The target is a phasin domain-containing protein from Arhodomonas aquaeolei, and the sequence used here may be just one domain of it. The site is a helical surface where charged and polar side chains mix with hydrophobic ones.

Target sequence: METGPETPSMPRPDWSAMLTPQRELMEAWLGFAEQLTRLHMDTMRRCMELALEETRCMMAVHDERSLQDYWQHQRGFLEELDTTIGQELQGVRSLGERLAREVTHTAPAGEGETRANDAA

The binder is a nanobody, which starts from this sequence: QVQLVESGGGLVQAGGSLRLSCAASGRTSGLDNMGWFRQAQGKEREFVATINLRGGSLYYTNSVKGRFTISRDDATNTVYLQMNSLKPEDTAIYYCAANHLSYREFVYDDAFYFYWGQGTQVTVSS

Co-folded model of the target and the binder:
């Protein structure tokens, strides 16, 4: 008496409920990896922009006056670099916290967290 | 460093209008997005609207679409939020926020905004 089409196609058994979390976990990890990559690309872009600006400032030095001007502006470059690194670390932490929340399923309906995306 | 200063909050009757301003100062040349979040008492901070400073793209949460308009003045690095047809549900502290992340997915989540203003109270009486 086995072989009912209902049995092989039971999308609601305990087995289906167990597989749904596995798919959601994989999607969470893929999303995390993509967002982390994009965060790193933005950080690398800013670091390259800073390096080019610093190089141009160094190439403008040709006498004692221009050397003094160079040193007067170096604090600003260092502050921007420190800020860039700090913001990268904050972004990585934020992505990790978001991943942890998605993995633990703290929201009964994951769609609620993405409602802002429809505001475009 | 970037500093954000909000102004324009206050008390208004339902159906009224209010315009918020957010002036950015400091090293603003690297900013990609500037926008607004709000936090009602006892609730989590939520996205309201953001403008992309490079391409001019506008982003709104659904509950304010058609009522709020975000805009900017390039000459003064100031972003405005025109709030029309205000409802008591719009009562909150409104925060200006900014980031320098170029990808669209970083627009909606307050965790990816690195610069914040002090907030301005908007109260809509019924």
């Amino acid at each position: 008496m086995e072989t009912g089409p209902e049995t092989p196609s039971m999308p609601r058994p305990d087995w289906s409920a167990m597989l749904t979390p596995q798919r959601e976990l994989m999607e969470a990890w893929l999303g995390f990896a993509e967002q982390l990559t994009r965060l790193h690309m933005d950080t690398m872009r800013r670091c390259m922009e800073l390096a080019l600006e610093e190089t141009r400032c160094m190439m403008a030095v040709h006498d004692e006056r221009s050397l003094q001007d160079y040193w007067q502006h170096q604090r600003g470059f260092l502050e921007e670099l420190d800020t860039t690194i700090g913001q990268e670390l904050q972004g990585v932490r934020s992505l990790g916290e978001r991943l942890a929340r998605e993995v633990t399923h703290t929201a009964p309906a994951g769609e609620g967290e993405t409602r802002a995306n429809d505001a475009a | 460093q970037v500093q954000l200063v909000e102004s324009g909050g206050g008390l208004v009757q339902a159906g009224g209008s209010l315009r918020l301003s957010c002036a950015a100062s400091g090293r603003t040349s690297g900013l990609d997005n500037m926008g607004w979040f709000r936090q009602a008492q006892g609730k989590e901070r939520e996205f309201v609207a953001t403008i992309n400073l490079r391409g001019g793209s506008l982003y709104y949460t659904n509950s304010v679409k058609g009522r709020f308009t975000i805009s900017r003045d390039d000459a003064t690095n100031t972003v405005y939020l025109q709030m029309n047809s205000l409802k008591p549900e719009d009562t909150a502290i409104y925060y200006c926020a900014a980031n320098h992340l170029s990808y669209r997915e970083f627009v909606y989540d307050d965790a990816f905004y690195f610069y914040w203003g002090q907030g301005t109270q908007v109260t809509v009486s019924s």

All structures and effects on binding here are computed, not measured, and may be mistaken. Residues are numbered sequentially along each chain, not by an antibody scheme.

At the start, the binder's CDR3 loop lies across the target's Q35, R38, L39, D42 and R46 and reaches Q87, S94 and L95. In CDR1, the binder's R27 and D32 pair with the target's E80 and R45. Each variant is compared with the parent, the best design up to that point. Substitutions are always in the binder.

Problem: What does R27T, in CDR1, do to binding?

Solution: It is predicted to be harmless, with no real gain either. The binder's R27 packs against the target's E80 and forms a salt bridge with it, while the short, neutral threonine only grazes E80. That ion pair seems to contribute little here, perhaps because water competes for both charges. The parent keeps R27.

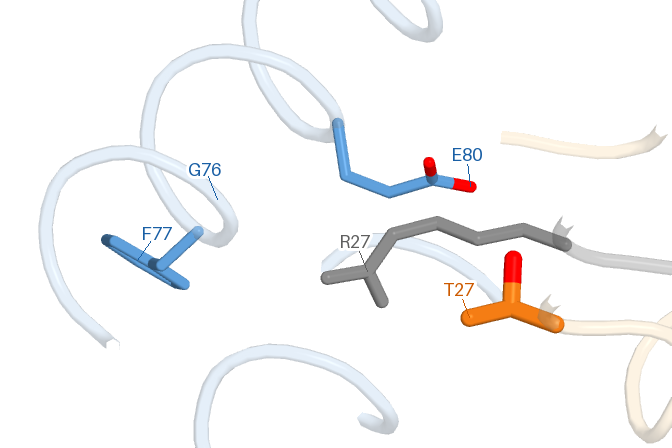
R27T beside the target's G76, F77 and E80, with the old side chain gray, the new one orange and target residues blue, as in all the close-ups. Dashes in these pictures mark polar contacts in a single prediction; some don't hold up in repeat predictions, and the text doesn't count them.

Problem: How does F106M, in CDR3, fare?

Solution: The variant is predicted to bind worse and is set aside. The binder's F106 rests against the target's Q35, R38 and L39, but with methionine the model cannot place the binder reliably. Both residues are hydrophobic, so the patch probably prefers a broad, rigid ring to a flexible chain.

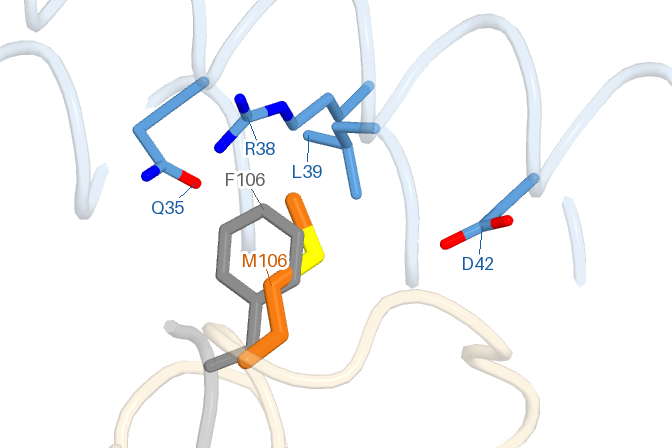
F106M with the target's Q35, R38, L39 and D42.

Problem: What follows from Y108L+A111H, both in CDR3?

Solution: The pair is predicted to strengthen binding and becomes the parent. The binder's Y108 lies against A116 in the target's tail, whereas leucine finds no stable partner. At position 111, alanine and histidine alike only brush the target's Q90 and S94. These contacts do not explain the gain, and this variant alone cannot tell us which substitution matters.

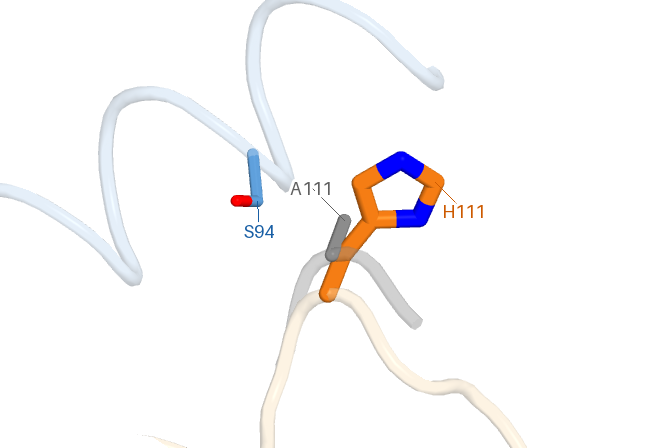
A111H next to the target's S94.

Problem: What happens with H111A, which restores alanine while L108 stays?

Solution: It ranks lower, so H111 is retained. Alanine skims the target's Q90 and S94, as histidine does, along with R98, and the binder's Y103 picks up contact with the target's M41. This reversal isolates histidine as helpful in the prediction. Its larger, polar ring may suit the polar surface, though such faint contacts leave the reason open.

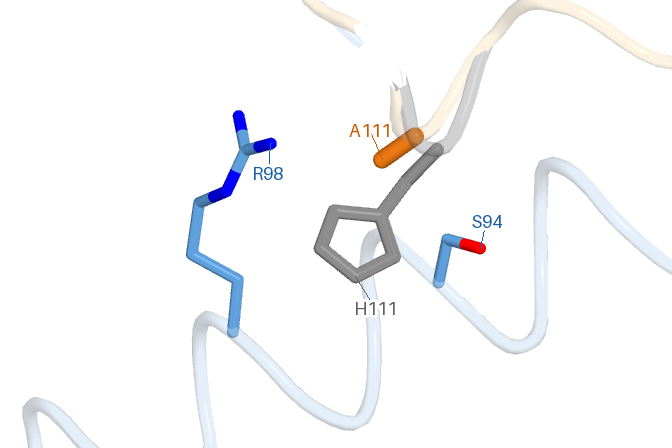
H111A with the target's S94 and R98.

Problem: Where does Y103Q, in CDR3, leave the design?

Solution: It comes out behind in the prediction, and the parent stands. The binder's Y103 packs against the target's R38 and D42, and with glutamine the binding geometry becomes uncertain. Glutamine can form hydrogen bonds as tyrosine can, so the missing feature is probably the flat ring.

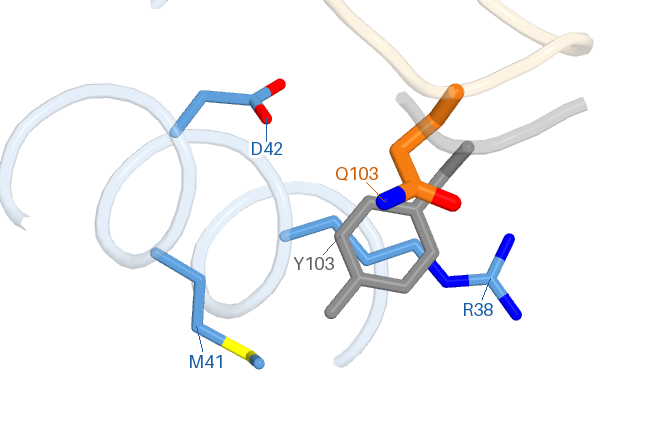
Y103Q with the target's R38, M41 and D42.

Problem: What is the effect of L101P+Y103T+F106H+F112M, all in CDR3?

Solution: The variant is predicted to bind far worse and is dropped. In the parent, L101 covers the target's L39 and D42, Y103 covers R38 and D42, F106 covers R38 and L39, and F112 lies along G91, S94, L95 and R98. The variant has no dependable placement. Shrinking or polarizing so much of the packing surface, while proline constrains the backbone, plausibly undoes the fit, but no single substitution can be blamed.

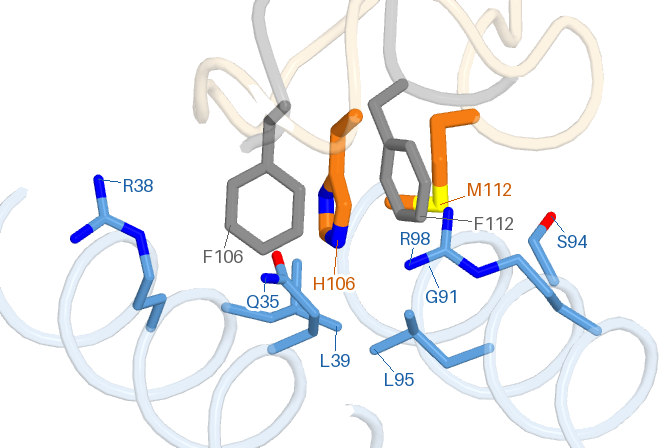
F106H and F112M with the target's Q35, R38, L39, G91, S94, L95 and R98.

Problem: What does L101K, in CDR3, change?

Solution: Lysine is predicted to be helpful and is carried forward. Leucine packs against the target's L39 and D42, while lysine keeps only D42. A positive side chain may be a better neighbor for that acid, although no salt bridge is seen. Other shifts could also contribute: the binder's S29 gains a backbone hydrogen bond to the target's R46, and its N62 packs against and hydrogen-bonds to D118 in the target's tail. The binder's E105 stops packing against the target's R38.

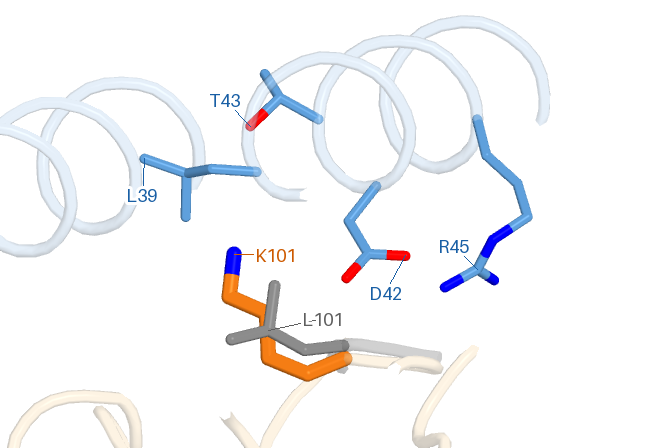
L101K with the target's L39, D42, T43 and R45.

Problem: How does S29Y+G30K+S102N+Y115H, spread over CDR1 and CDR3, compare?

Solution: It ranks far lower and is not kept. Y29 loses serine's backbone bond to the target's R46, and K30, like glycine, hardly meets R46 or E49. S102 hydrogen-bonds to the target's D42 through both backbone and side chain, but asparagine keeps only the backbone bond. H115 bonds to the target's Q87, giving up tyrosine's bond to E80 and packing on T83.

The binder's N62 and L108 also lose their contacts with the target's tail. A new bond from its H100 to R46 and renewed packing of its E105 on R38 apparently do not compensate. Lost hydrogen bonds are a likely cause, though their shares cannot be separated.

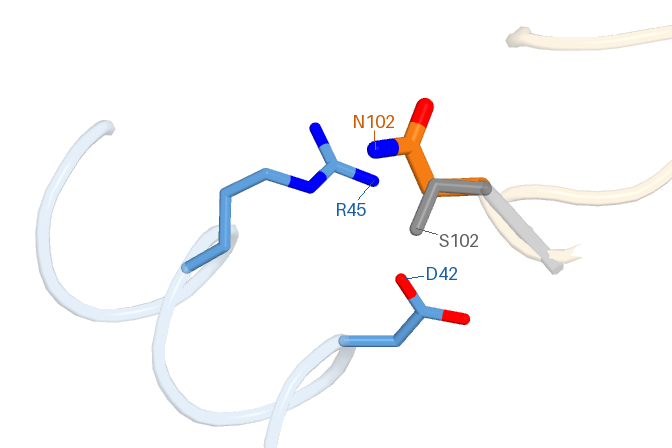
S102N with the target's D42 and R45.

Problem: What about R54K+Y103F+F114Q, in CDR2 and CDR3?

Solution: This set comes out ahead in the prediction and becomes the parent. F103 keeps the ring against the target's R38 and D42 and adds M41, suggesting that the hydroxyl is dispensable. Q114 packs against the target's T83 as well as Q87, polar neighbors that may suit an amide. K54 stays near the target's like-charged R45 and loses arginine's salt bridge to E49.

Elsewhere, the binder's H100 bonds to R46, K101 reaches Q87 and E105 packs against R38 again, while S29 and N62 let go of R46 and D118. The credit belongs to the set as a whole.

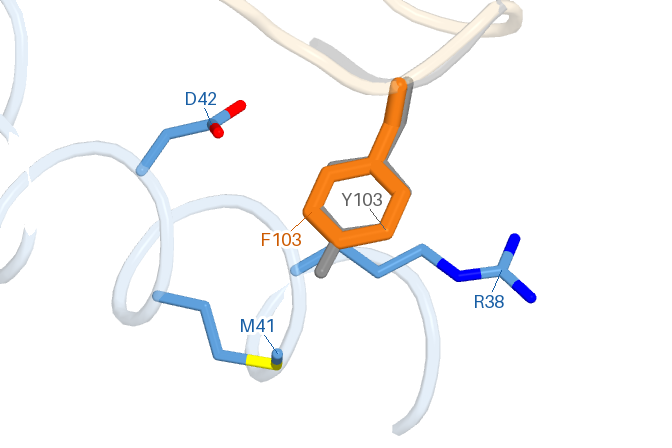
Y103F with the target's R38, M41 and D42.

Problem: Does R104P, in CDR3, make a difference?

Solution: Predicted binding is about the same, and the parent keeps R104. Neither residue holds a lasting contact with the target. The loop seems to tolerate both the lost charge and proline's rigidity here, even between the contacting F103 and E105.

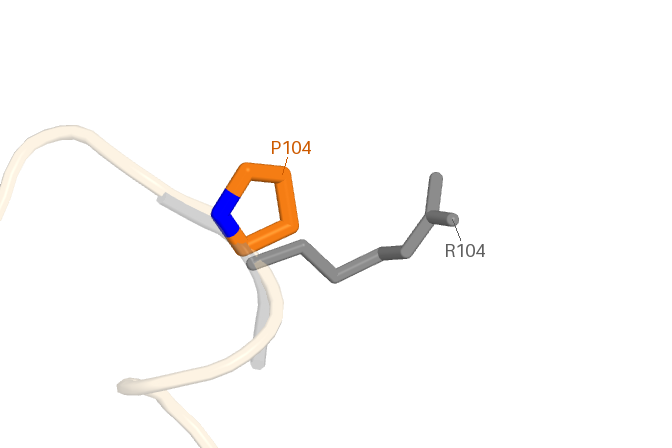
R104P, with no target residue close enough to be drawn.

Problem: What does L58R, in CDR2, do?

Solution: It is predicted to weaken binding greatly, so the parent is unchanged. The binder's L58 has no persistent contact with the target, yet with arginine the model no longer settles on a convincing complex. The contacts offer no explanation, and any effect may be indirect.

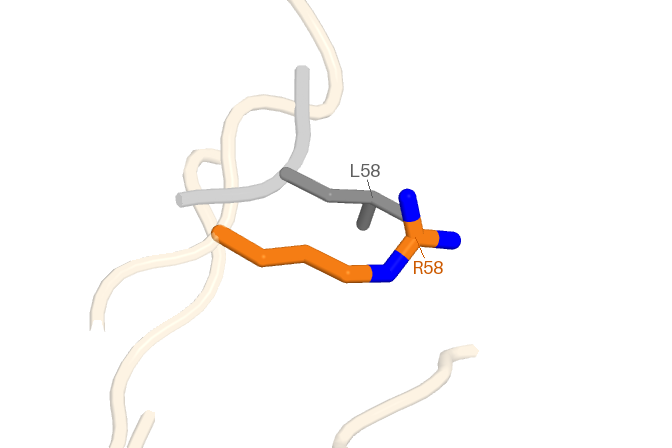
L58R, with no target residue near enough to be drawn.

Problem: How does G30N+G55D+L58R+V107A, touching all three CDRs, fare?

Solution: The variant ranks higher, and all its substitutions pass to the new parent. N30 packs against the target's E49, which glycine barely reaches. Positions 55, 58 and 107 have no stable target contact before or after. L58R is thus predicted to be harmful alone but acceptable in this company. The nearby D55 might offset its charge, but neither that idea nor the contribution of N30 is tested separately.

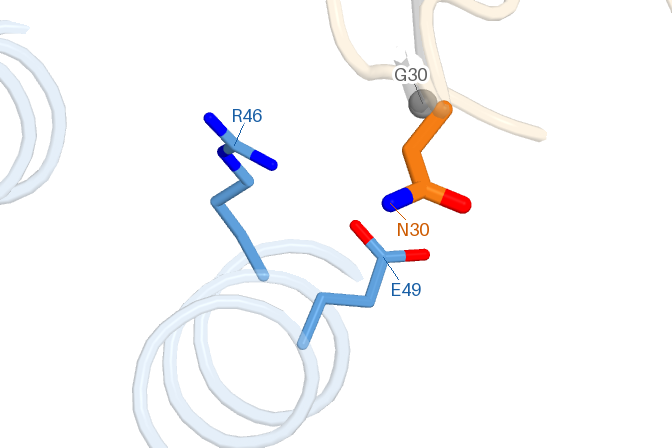
G30N with the target's R46 and E49.

Problem: What results from R27P+H100F+E105M+D109R, in CDR1 and CDR3?

Solution: Predicted binding weakens sharply, and the variant is discarded. In the parent, R27 now forms a salt bridge with the target's E53, bonds to H73 and packs against E80. H100 bonds to R45 through a backbone contact and both bonds to and packs against R46. E105 and D109 pair with the target's R38 and R98.

The variant cannot be positioned with confidence. It removes these polar side chains together and puts a positive charge where R98 had an acidic partner, which probably spoils the charge match. Since R27T is harmless in an earlier prediction, we should not assume that each loss matters equally.

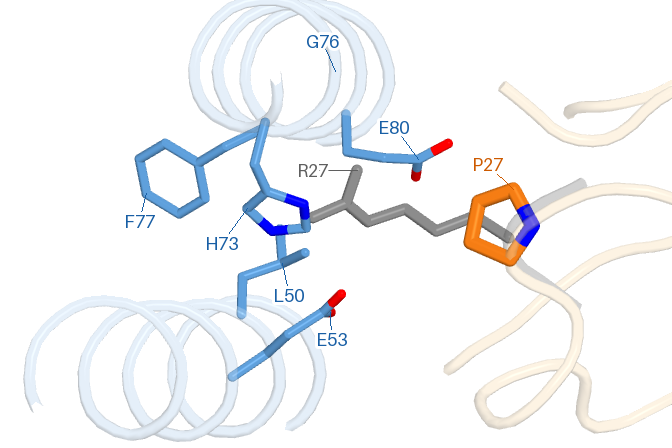
R27P, with the variant laid onto the parent's pose, beside the target's L50, E53, H73, G76, F77 and E80.

Problem: What is the outcome of S102A+F112R, in CDR3?

Solution: The pair falls far behind in the prediction and is not adopted. S102 bonds to the target's D42, and F112 fills a largely hydrophobic patch formed by L39, G91, S94 and L95. No reliable arrangement emerges for the variant. Alanine lacks the bonding hydroxyl, and arginine brings a charge to the leucines, so either or both could be responsible.

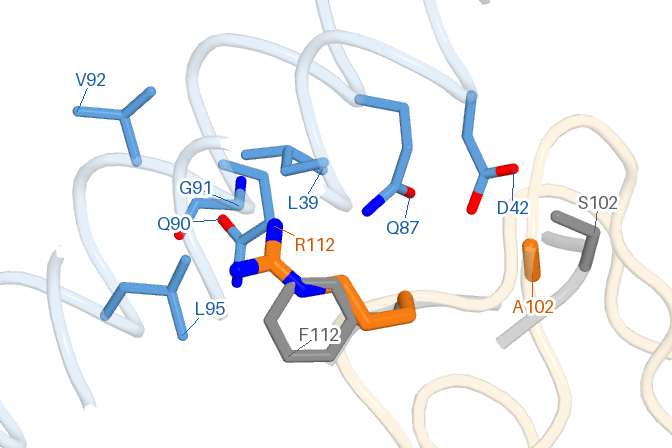
F112R and S102A, with the variant laid onto the parent's pose, among the target's L39, D42, Q87, Q90, G91, V92 and L95.

Problem: How does S29R+Y115L, in CDR1 and CDR3, rank?

Solution: It ranks lower, leaving the parent in place. S29 only grazes the target's R46, while R29 sits close to the like-charged R56 of the target. L115 loses tyrosine's hydrogen bond to E80 and its packing on T83. The binder's Q1 also loses contacts with E79 and E80, although its R27 gains a salt bridge to E80. Repulsion and lost contacts are both plausible causes.

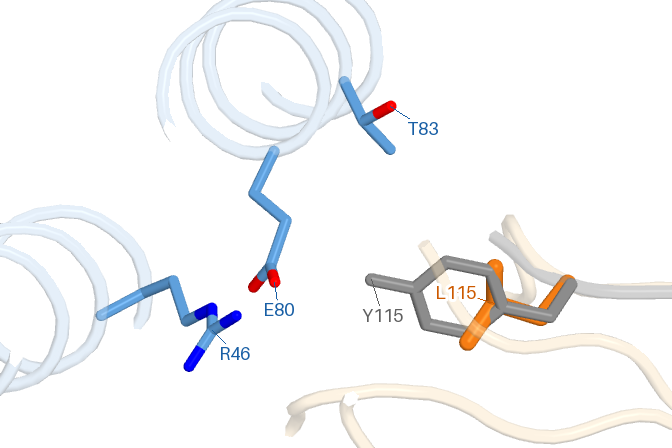
Y115L with the target's R46, E80 and T83.

Problem: What does Y59F+K101E+F103L+D109S, in CDR2 and CDR3, do?

Solution: It is predicted to be very harmful and is not kept. The binder's Y59 has no steady partner, but K101 packs against the target's D42 and Q87, F103 against R38, M41 and D42, and D109 pairs with R98. The variant's placement is uncertain. An acid beside D42, a missing ring and a lost salt bridge could each contribute.

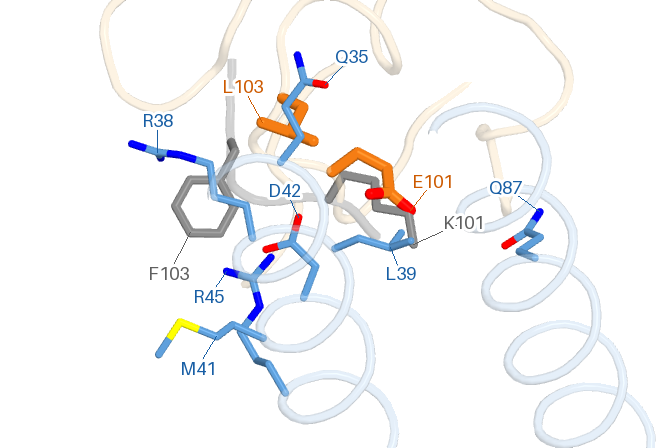
F103L and K101E with the target's Q35, R38, L39, M41, D42, R45 and Q87.

The best design overall carries G30N+R54K+G55D+L58R+L101K+Y103F+V107A+Y108L+A111H+F114Q. It is predicted to bind far better than the start, and its interface is modelled with confidence.

Final sequence: QVQLVESGGGLVQAGGSLRLSCAASGRTSNLDNMGWFRQAQGKEREFVATINLKDGSRYYTNSVKGRFTISRDDATNTVYLQMNSLKPEDTAIYYCAANHKSFREFALDDHFYQYWGQGTQVTVSS

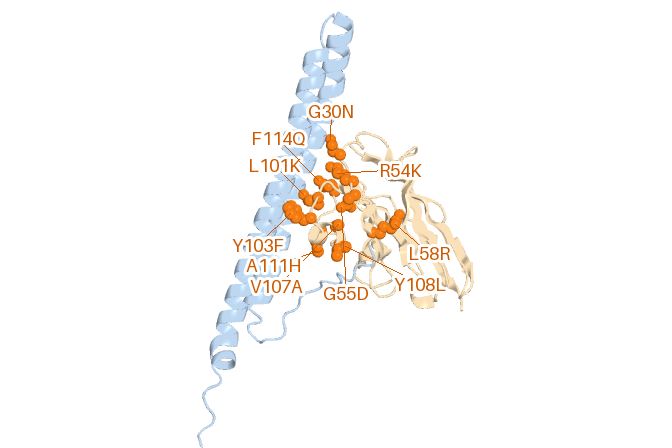
The whole final complex, with the target pale blue, the binder pale orange and side chains that differ from the start as orange spheres.

The predictions favor a binder whose CDR3 carries most of the interface. Aromatic rings suit position 103, against the target's R38, M41 and D42, and position 106, against R38 and L39. Lysine is preferred to leucine at 101, beside the target's D42, and histidine to alanine at 111, which in the final model packs against S94 and makes a backbone bond to Q87. Each of these preferences has support from a single substitution.

Combined substitutions suggest, less firmly, keeping F112 on the target's L39 and L95 patch, S102 bonded to D42, H100 at R46, and Y115 and Q114 around E80, T83 and Q87. Acids at binder positions 105 and 109 match the target's R38 and R98, and D32, never varied, pairs with R45. Position 104 tolerates proline, and 27 tolerates threonine in the starting design.

The predictions discourage trading the packing rings for smaller or more flexible side chains, and the variants that put a charge in the leucine patch or like charges near the target's D42, R56 or R98 all rank lower. Even a position without target contacts, such as 58, is best judged together with the substitutions around it.